The binder covers a surface of nucleoside 2-deoxyribosyltransferase where helices and neighbouring loops present hydrophobic side chains interspersed with charged ones. All structures and outcomes here are computed rather than measured, with effects on binding inferred from modelled complexes.

Target sequence: MKRILHTCMICLMVLASCSSDEDAVYMLRPHEELPEGVETDRGFTKVFLAGTIDMGNSRDWQAELFEEFKSRGGRYILFNPRQGHWDPSRPGEMDYQVRWELSHLEEADIIIMYIIGSSKSPITLLEMGLHAKGRKLHVICEEDFYRFDNVQITCDYYGVPFYTSMEEFINTEKL

Starting binder sequence: GKEEEEQRLYAMVQDYWNQMMAVRQQIAETVDNNPPDSPAAEARIIALEAEFAQLYAQMLQAVHRVEQL

The two are predicted to dock like this:
């Protein structure tokens, strides 16, 4: 038994050292497909990037976080609802966007909610509770957000991991 | 027919989203026009957040109706 386990461990280490799939971080947006051969259920942690509604007018924190995940390493697929040239007035586009978000929230293993300090969009505490249930919700909220204290208190109440910067999140959280 | 009903439902989803953006704008105006510790402003923001959540739930119902076509 020990010799079989030792042999398997050595073989796994050798295969892992040669595999291009050992560390892989992908981002998937609406209307996109993953590269051929990439399956969401093949050893990937699936992360939904939730944030306040800004219609793409705020800092692209999703791209910044993607770079942090790439530098950290591991196997991740980031579900990014942000579209750079999104036109919500196109017929059926809002329906498509909502369906895309709901399906990827359901598939995600982890939800990261990033709240930019300059944002004045609502934070619905019910929505935070619904997304935390059965999932590992993580909240990154910049200190100058107009509802910072309420978000912090809510996260404390529900036991939701709470961070005030991407740097803190990446250095602290062991996803 | 089915295509006409689909277009009506898409228009409903769009309209709910537009109303949500109007509520978001009202929150921004309330924040901009009041000091951060104003109890009246905080109560108004909480009411607007509740309205936003209700609009979102209604938009989701419309999305589910499209799915059933």
């Amino acid at each position: 038994m020990k010799r079989i386990l030792h042999t398997c461990m050595i073989c796994l280490m050798v295969l892992a050292s040669c595999s291009s799939d050992e560390d892989a971080v992908y981002m998937l947006r609406p209307h996109e497909e993953l590269p051929e051969g990439v399956e969401t259920d093949r050893g990937f942690t699936k992360v939904f990037l939730a944030g306040t509604i800004d219609m793409g007018n705020s800092r692209d924190w999703q791209a910044e976080l993607f770079e942090e995940f790439k530098s950290r390493g591991g196997r991740y697929i980031l579900f990014n609802p942000r579209q750079g040239h999104w036109d919500p007035s196109r017929p059926g586009e809002m329906d498509y966007q909502v369906r895309w978000e709901l399906s990827h929230l359901e598939e995600a293993d982890i939800i990261i909610m990033y709240i930019i300090g300059s944002s004045k969009s609502p934070i619905t505490l019910l929505e935070m509770g619904l997304h935390a249930k059965g999932r590992k919700l993580h909240v990154i909220c910049e200190e100058d957000f107009y509802r910072f204290d309420n978000v912090q208190i809510t996260c404390d109440y529900y036991g939701v991991p709470f961070y005030t910067s991407m740097e803190e999140f990446i250095n602290t959280e062991k996803l | 027919g089915k295509e006409e009903e689909e277009q009506r439902l898409y228009a409903m989803v769009q309209d709910y989203w537009n109303q949500m953006m109007a509520v978001r704008q009202q929150i921004a105006e309330t924040v901009d026009n009041n000091p951060p510790d104003s109890p009246a402003a905080e109560a108004r923001i909480i009411a607007l957040e509740a309205e936003f959540a209700q609009l979102y739930a209604q938009m989701l119902q419309a999305v589910h109706r499209v799915e059933q076509l």

The 69-residue minibinder lays two helices across this surface, reaching from the target's helical Met94, Asp95, Val98 and Arg99 to its loop residues Lys120, Pro122, Tyr146 and Arg147. All mutations are in the binder. Each variant is built on and compared with the baseline, the best design so far.

## Variant 1: position 49

The mutation p.Glu49Ala, in helix 2, gives a large predicted loss. In the baseline, Glu49 lies against target Pro122 and forms a salt bridge with target Arg147. Alanine has neither the reach nor the charge for this role, which may explain why the variant cannot be placed reliably on the target.

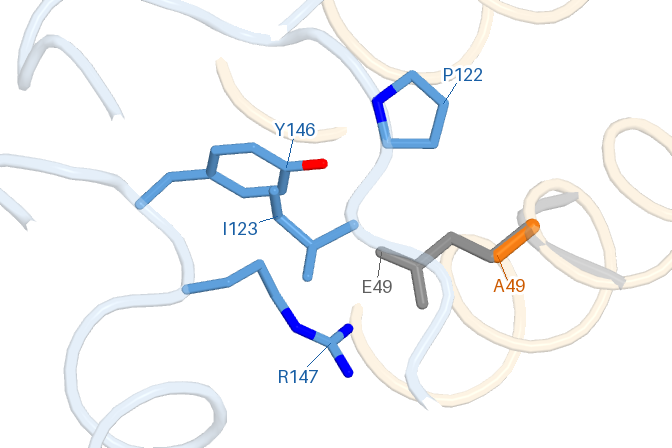
Overlay of p.Glu49Ala on the baseline pose, with the old side chain gray, the new one orange, and target residues including Pro122 and Arg147 blue. Throughout, dashed lines are the polar contacts of just the one model drawn; a bond that most other predictions lack is treated as absent in the text.

## Variant 2: position 37

The loop mutation p.Asp37Ser is predicted to be neutral. Neither side chain touches the target consistently, so removing the charge plausibly matters little here. Binder Arg24 stops packing against target Ser121 at no apparent cost, and the baseline is retained.

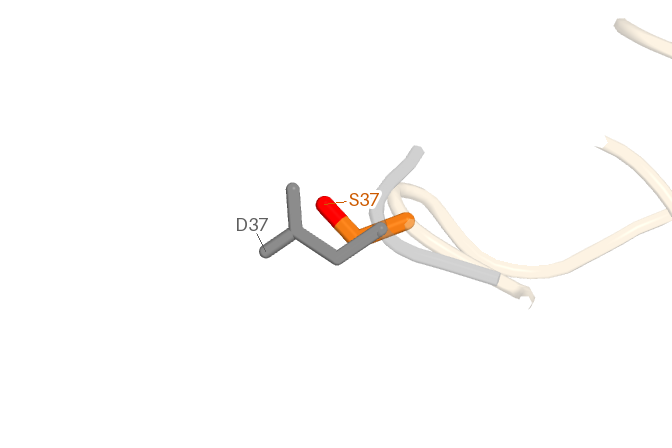
The site of p.Asp37Ser, with no target residue near enough to draw.

## Variant 3: position 52

With p.Phe52Leu in helix 2, the design ranks far worse. The original ring rests on target Ile53 and Pro122, whereas the variant has no dependable binding mode. Leucine is also hydrophobic, so the site seems to need the size or flat shape of the ring.

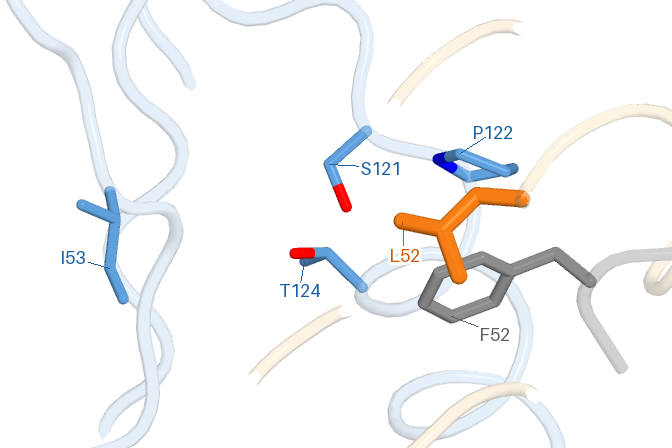
Close-up of p.Phe52Leu beside target Ile53, Ser121, Pro122 and Thr124.

## Variant 4: position 49

The p.Glu49Ile variant is expected to be a much weaker binder, and its placement is uncertain. Isoleucine offers more nonpolar surface than alanine for target Pro122, but it cannot pair with target Arg147 either. Together, the two substitutions suggest that the carboxylate matters.

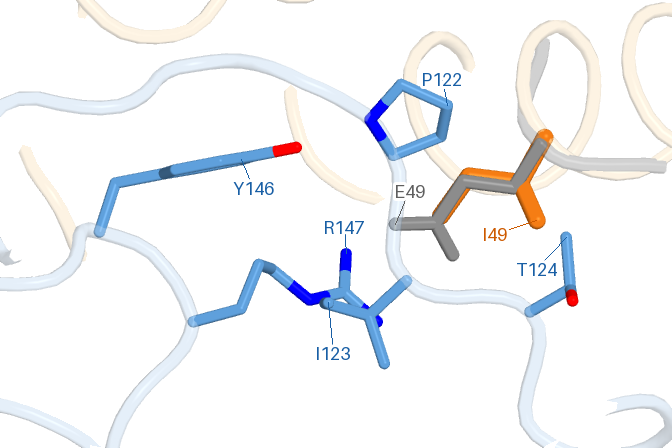
Overlay of p.Glu49Ile on the baseline pose, near target Pro122, Tyr146 and Arg147.

## Variant 5: positions 13, 27 and 66

Combining p.Val13Trp, p.Ile27Met and p.Val66Asn is predicted to be strongly deleterious. On helix 1, Val13 normally meets target Met94, and Ile27 meets target Pro122 and Tyr146; on helix 2, Val66 touches target Asp95. No convincing complex emerges. Added bulk, flexibility or polarity could each disturb this packing, and their effects cannot be separated.

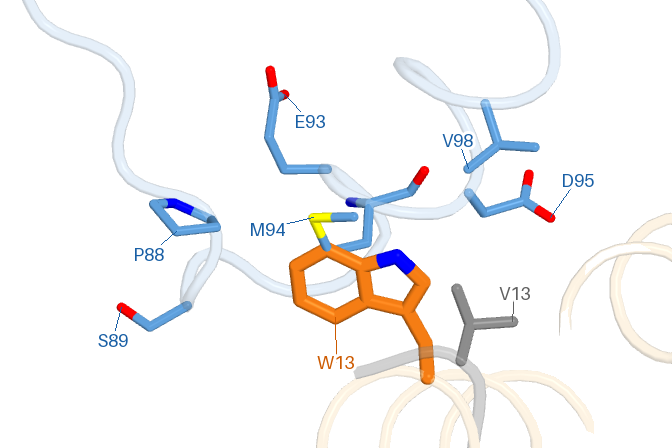
Overlay of p.Val13Trp on the baseline pose, near target Met94, Asp95 and Val98.

## Variant 6: position 59

Introducing p.Met59Phe in helix 2 brings a predicted loss. Methionine contacts target Val98, and phenylalanine reaches target Met94 as well. Elsewhere, binder Glu42 gains a salt bridge to target Arg147, while binder Arg24 loses its packing with target Ser121. The contacts do not readily explain the result, though flexible methionine may fit more comfortably than a rigid ring.

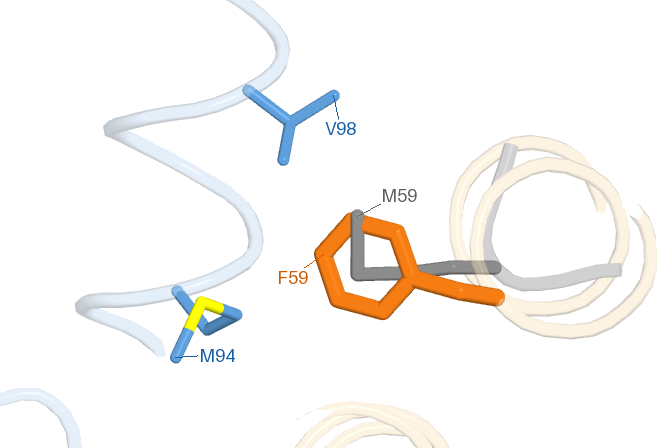
Close-up of p.Met59Phe with target Met94 and Val98.

## Variant 7: positions 13, 53 and 66

Together, p.Val13Tyr, p.Ala53Thr and p.Val66Lys rank far worse. Tyr13 keeps the contact with target Met94 and adds a hydrogen bond to target Asp95, while Thr53, in helix 2, loses alanine's faint contact with target Thr124. Lys66 forms a salt bridge with Asp95 but approaches the like-charged target Arg99. Binder Glu42 pairs with target Arg147, and binder Met59 leaves target Val98. Repulsion and lost packing may outweigh the new polar bonds.

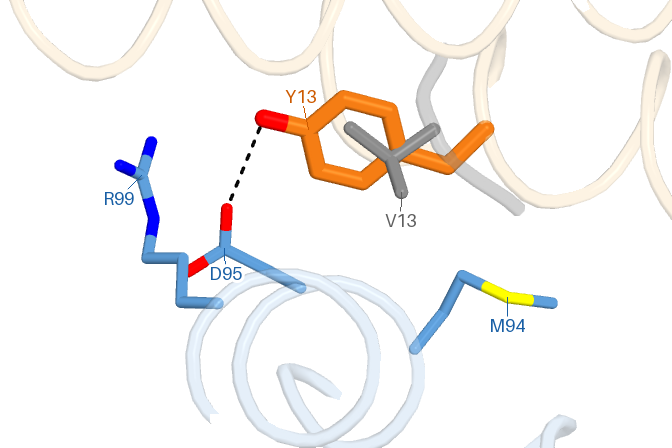
Close-up of p.Val13Tyr with target Met94, Asp95 and Arg99.

## Variant 8: position 42

In helix 2, p.Glu42Tyr is predicted to be beneficial and enters the baseline. The glutamate has no persistent target contact, and the tyrosine only grazes target Arg147. Binder Arg24 also loses its hydrogen bond and packing with target Ser121. Aromatic rings can interact favorably with arginine, but so light a contact leaves the gain largely unexplained.

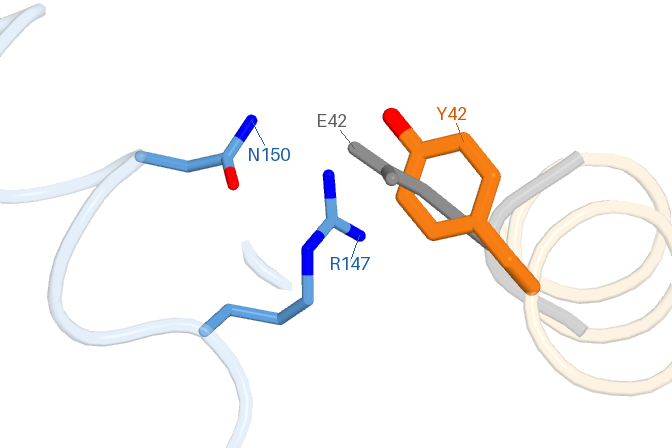
Close-up of p.Glu42Tyr with target Arg147 and Asn150.

## Variant 9: position 45

On the Tyr42 baseline, p.Ile45Leu in helix 2 is expected to give a weaker binder. Both isomers sit against target Tyr146, so the contacts reveal no clear cause. Moving the side-chain branch may alter the fit in this particular background.

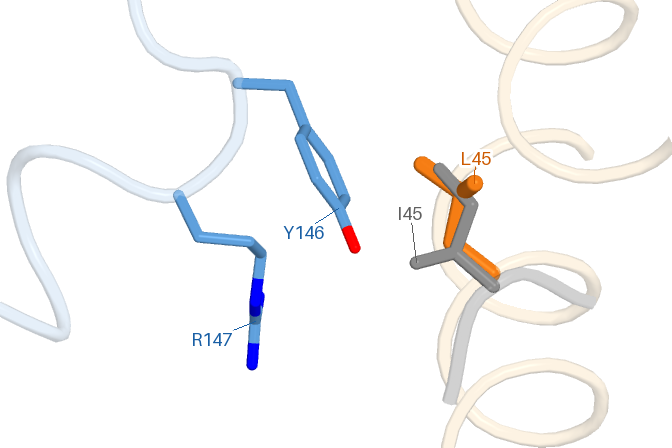
Close-up of p.Ile45Leu with target Tyr146 and Arg147.

## Variant 10: positions 17, 56 and 63

The set p.Trp17Phe, p.Tyr56Ser and p.Val63Gln produces a large predicted loss, with no reliable pose. In the baseline, Trp17 on helix 1 covers target Trp86, Pro88 and Met94. On helix 2, Tyr56 meets target Met128, and Val63 meets target Val98 and Arg99. Shrinking two aromatics and making a valine site polar probably removes useful hydrophobic packing.

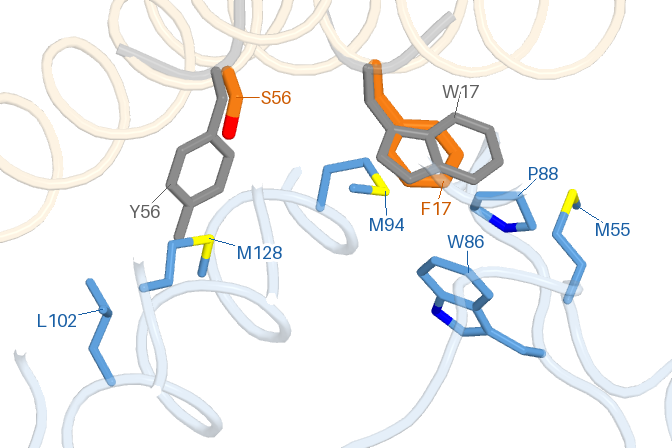
Overlay of p.Trp17Phe and p.Tyr56Ser on the baseline pose, near target Trp86, Pro88, Met94 and Met128.

## Variant 11: position 56

By itself, p.Tyr56Phe ranks far worse and leaves the binder's position uncertain. Only the hydroxyl is removed, which suggests that this group matters. Tyr56 leans on target Met128 without an evident hydrogen bond to the target, however, so the contacts do not show why.

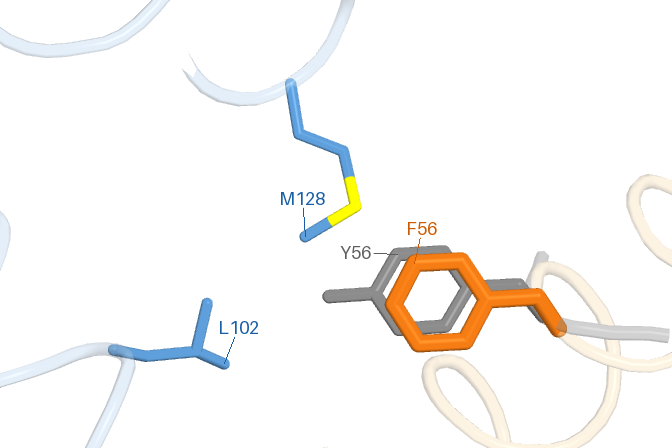
Overlay of p.Tyr56Phe on the baseline pose, near target Leu102 and Met128.

## Variant 12: positions 13, 21 and 56

A design carrying p.Val13Thr, p.Met21Tyr and p.Tyr56Ile is expected to be a much weaker binder. The original residues contact target Met94, Ile53 and Met128, respectively, and the variant finds no well-defined pose. Losing Tyr56 could suffice, given variant 11, but the two helix 1 changes may contribute.

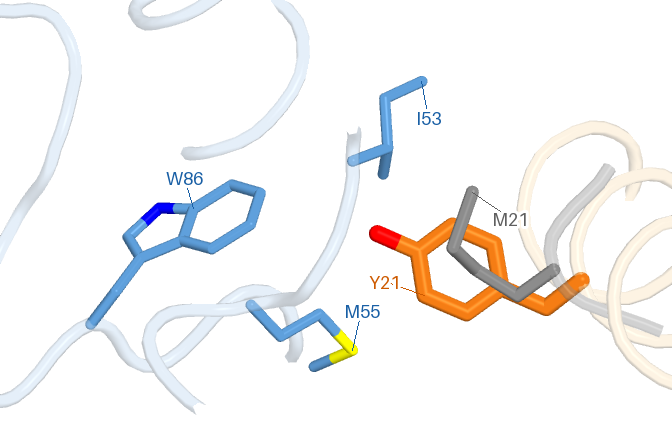
Overlay of p.Met21Tyr on the baseline pose, near target Ile53, Met55 and Trp86.

## Variant 13: positions 37, 42 and 45

Combining p.Asp37Ser, p.Tyr42Glu and p.Ile45Leu yields a predicted gain, and all three are carried forward. The restored Glu42 forms a salt bridge with target Arg147, which tyrosine only brushes. Leu45 trades isoleucine's packing against target Tyr146 for a marginal contact with Arg147, and Ser37 has no steady target partner.

Elsewhere, binder Val13, Arg24 and Phe52 gain packing with target Asp95, Ser121 and Ile123, respectively, while binder Met21, Glu49 and Tyr56 lose it with target Ile53, Pro122 and Met128. Since Ser37 is neutral alone and Leu45 ranks worse alongside Tyr42, the benefit appears to depend on the combination, perhaps through a shift in how the binder sits.

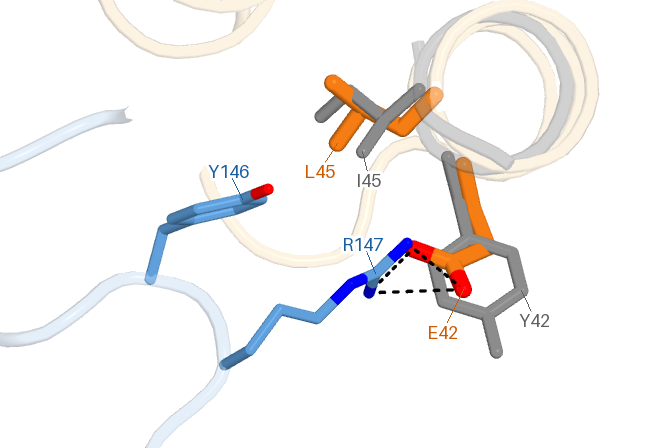
Close-up of p.Ile45Leu and p.Tyr42Glu with target Tyr146 and Arg147.

## Variant 14: positions 59, 63 and 66

The helix 2 mutations p.Met59Arg, p.Val63Ile and p.Val66Leu are predicted to be strongly deleterious together. The original side chains line target Asp95, Val98 and Arg99, and the variant gives no trustworthy complex. A charge facing nonpolar Val98 may be costly, and the enlarged neighbours may crowd the target helix.

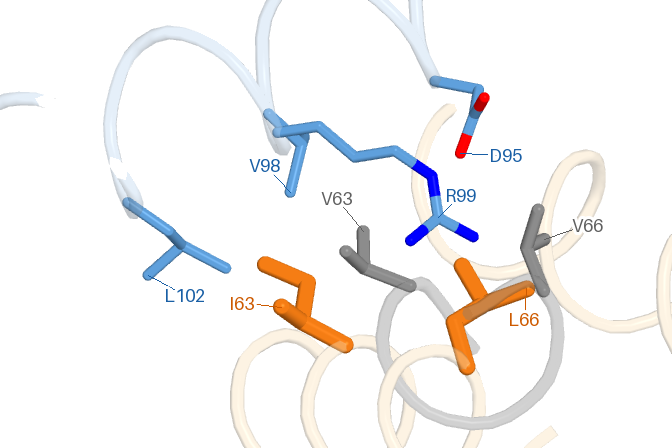
Close-up of p.Val63Ile and p.Val66Leu with target Asp95, Val98, Arg99 and Leu102.

## Variant 15: positions 20, 42 and 45

With p.Met20His, p.Glu42Lys and p.Leu45Lys, the design ranks far worse and cannot be positioned with confidence. Met20, in helix 1, only skims target Ile123. The lysines replace a salt-bridge partner and a light contact of target Arg147, making charge repulsion a plausible, though not isolated, cause.

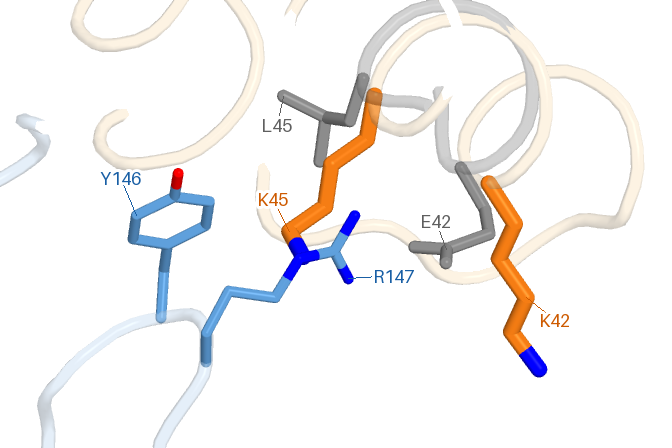
Overlay of p.Glu42Lys and p.Leu45Lys on the baseline pose, near target Tyr146 and Arg147.

## Variant 16: positions 7, 10 and 27

In helix 1, p.Gln7Phe, p.Tyr10His and p.Ile27Asp bring a large predicted loss and an unresolved binding mode. In the baseline, Gln7 grazes target Pro91, Tyr10 lies over target Gly92 and Asp95, and Ile27 nestles among target Lys120, Pro122 and Tyr146. Burying aspartate in that last site is probably unfavorable, although the other mutations may share responsibility.

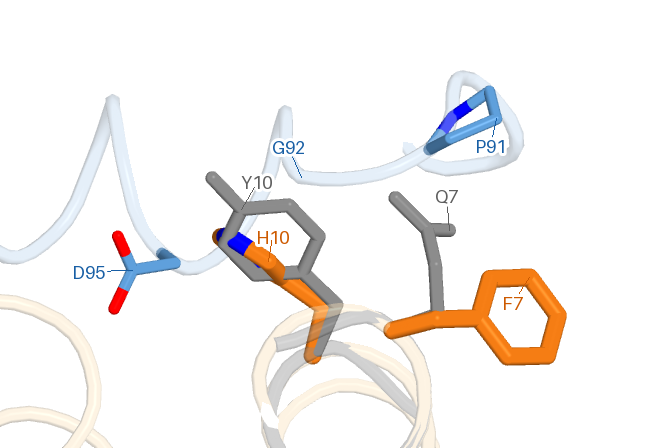
Overlay of p.Tyr10His and p.Gln7Phe on the baseline pose, near target Pro91, Gly92 and Asp95.

## Variant 17: positions 10, 63 and 66

The combination of p.Tyr10Arg, p.Val63Ile and p.Val66Leu ranks worse. Arg10 still touches target Gly92 and exchanges packing against target Asp95 for a salt bridge. Leu66 retains the Asp95 contact, and Ile63 gains one but loses the backbone hydrogen bond to target Arg99. Binder Met59 also parts from target Val98. The larger side chains may hold the helices apart, offsetting the new charge pair.

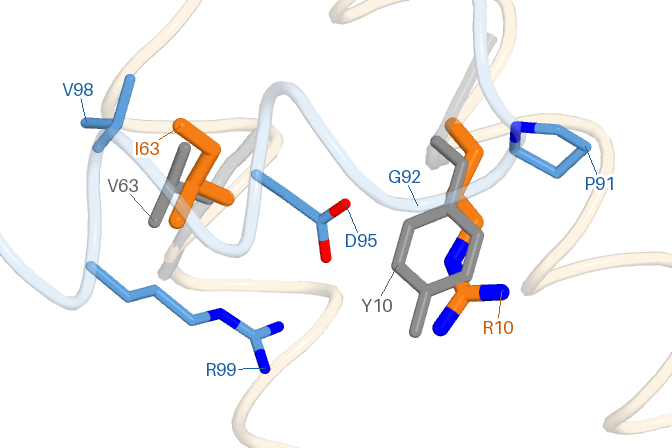
Close-up of p.Val63Ile and p.Tyr10Arg with target Gly92, Asp95, Val98 and Arg99.

## The resulting design

Variant 13 is the best design overall. It ranks far better than the start and has a confidently modelled interface, yet differs only by p.Asp37Ser and p.Ile45Leu.

Final binder sequence: GKEEEEQRLYAMVQDYWNQMMAVRQQIAETVDNNPPSSPAAEARLIALEAEFAQLYAQMLQAVHRVEQL

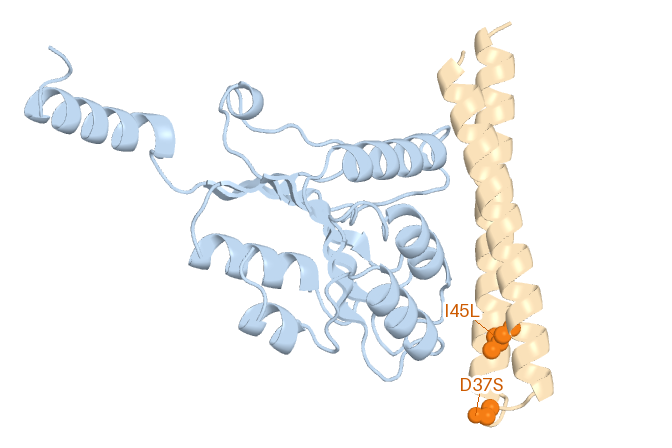
The whole final complex, with the target pale blue, the binder pale orange and the side chains that differ from the start as orange spheres.

The predictions favor a binder with an aromatic centre and acidic partners for target Arg147. Single mutations give the clearest support to binder Glu49, Phe52 and Tyr56. In the final model, both rings contact target Ile123 and Leu126, while Glu49 hydrogen-bonds to target Tyr146 and joins binder Glu42 in pairing with Arg147. Leucine at binder position 45 is favored in the company of Ser37 and Glu42.

Along target Asp95, Val98 and Arg99, the models prefer methionine at binder position 59 and, on the less direct evidence of combined mutations, compact valines at 63 and 66. Similar evidence supports keeping aromatic Tyr10 and Trp17 and aliphatic Val13 and Ile27 on helix 1. Binder Arg24, Asp32 and Glu67 form salt bridges with target Asp54, Lys120 and Arg99, respectively, but are untested by mutation. The predictions argue against trimming the central aromatics, removing the acid at position 49, placing lysines near the target's arginines, or enlarging well-packed side chains merely to add contacts.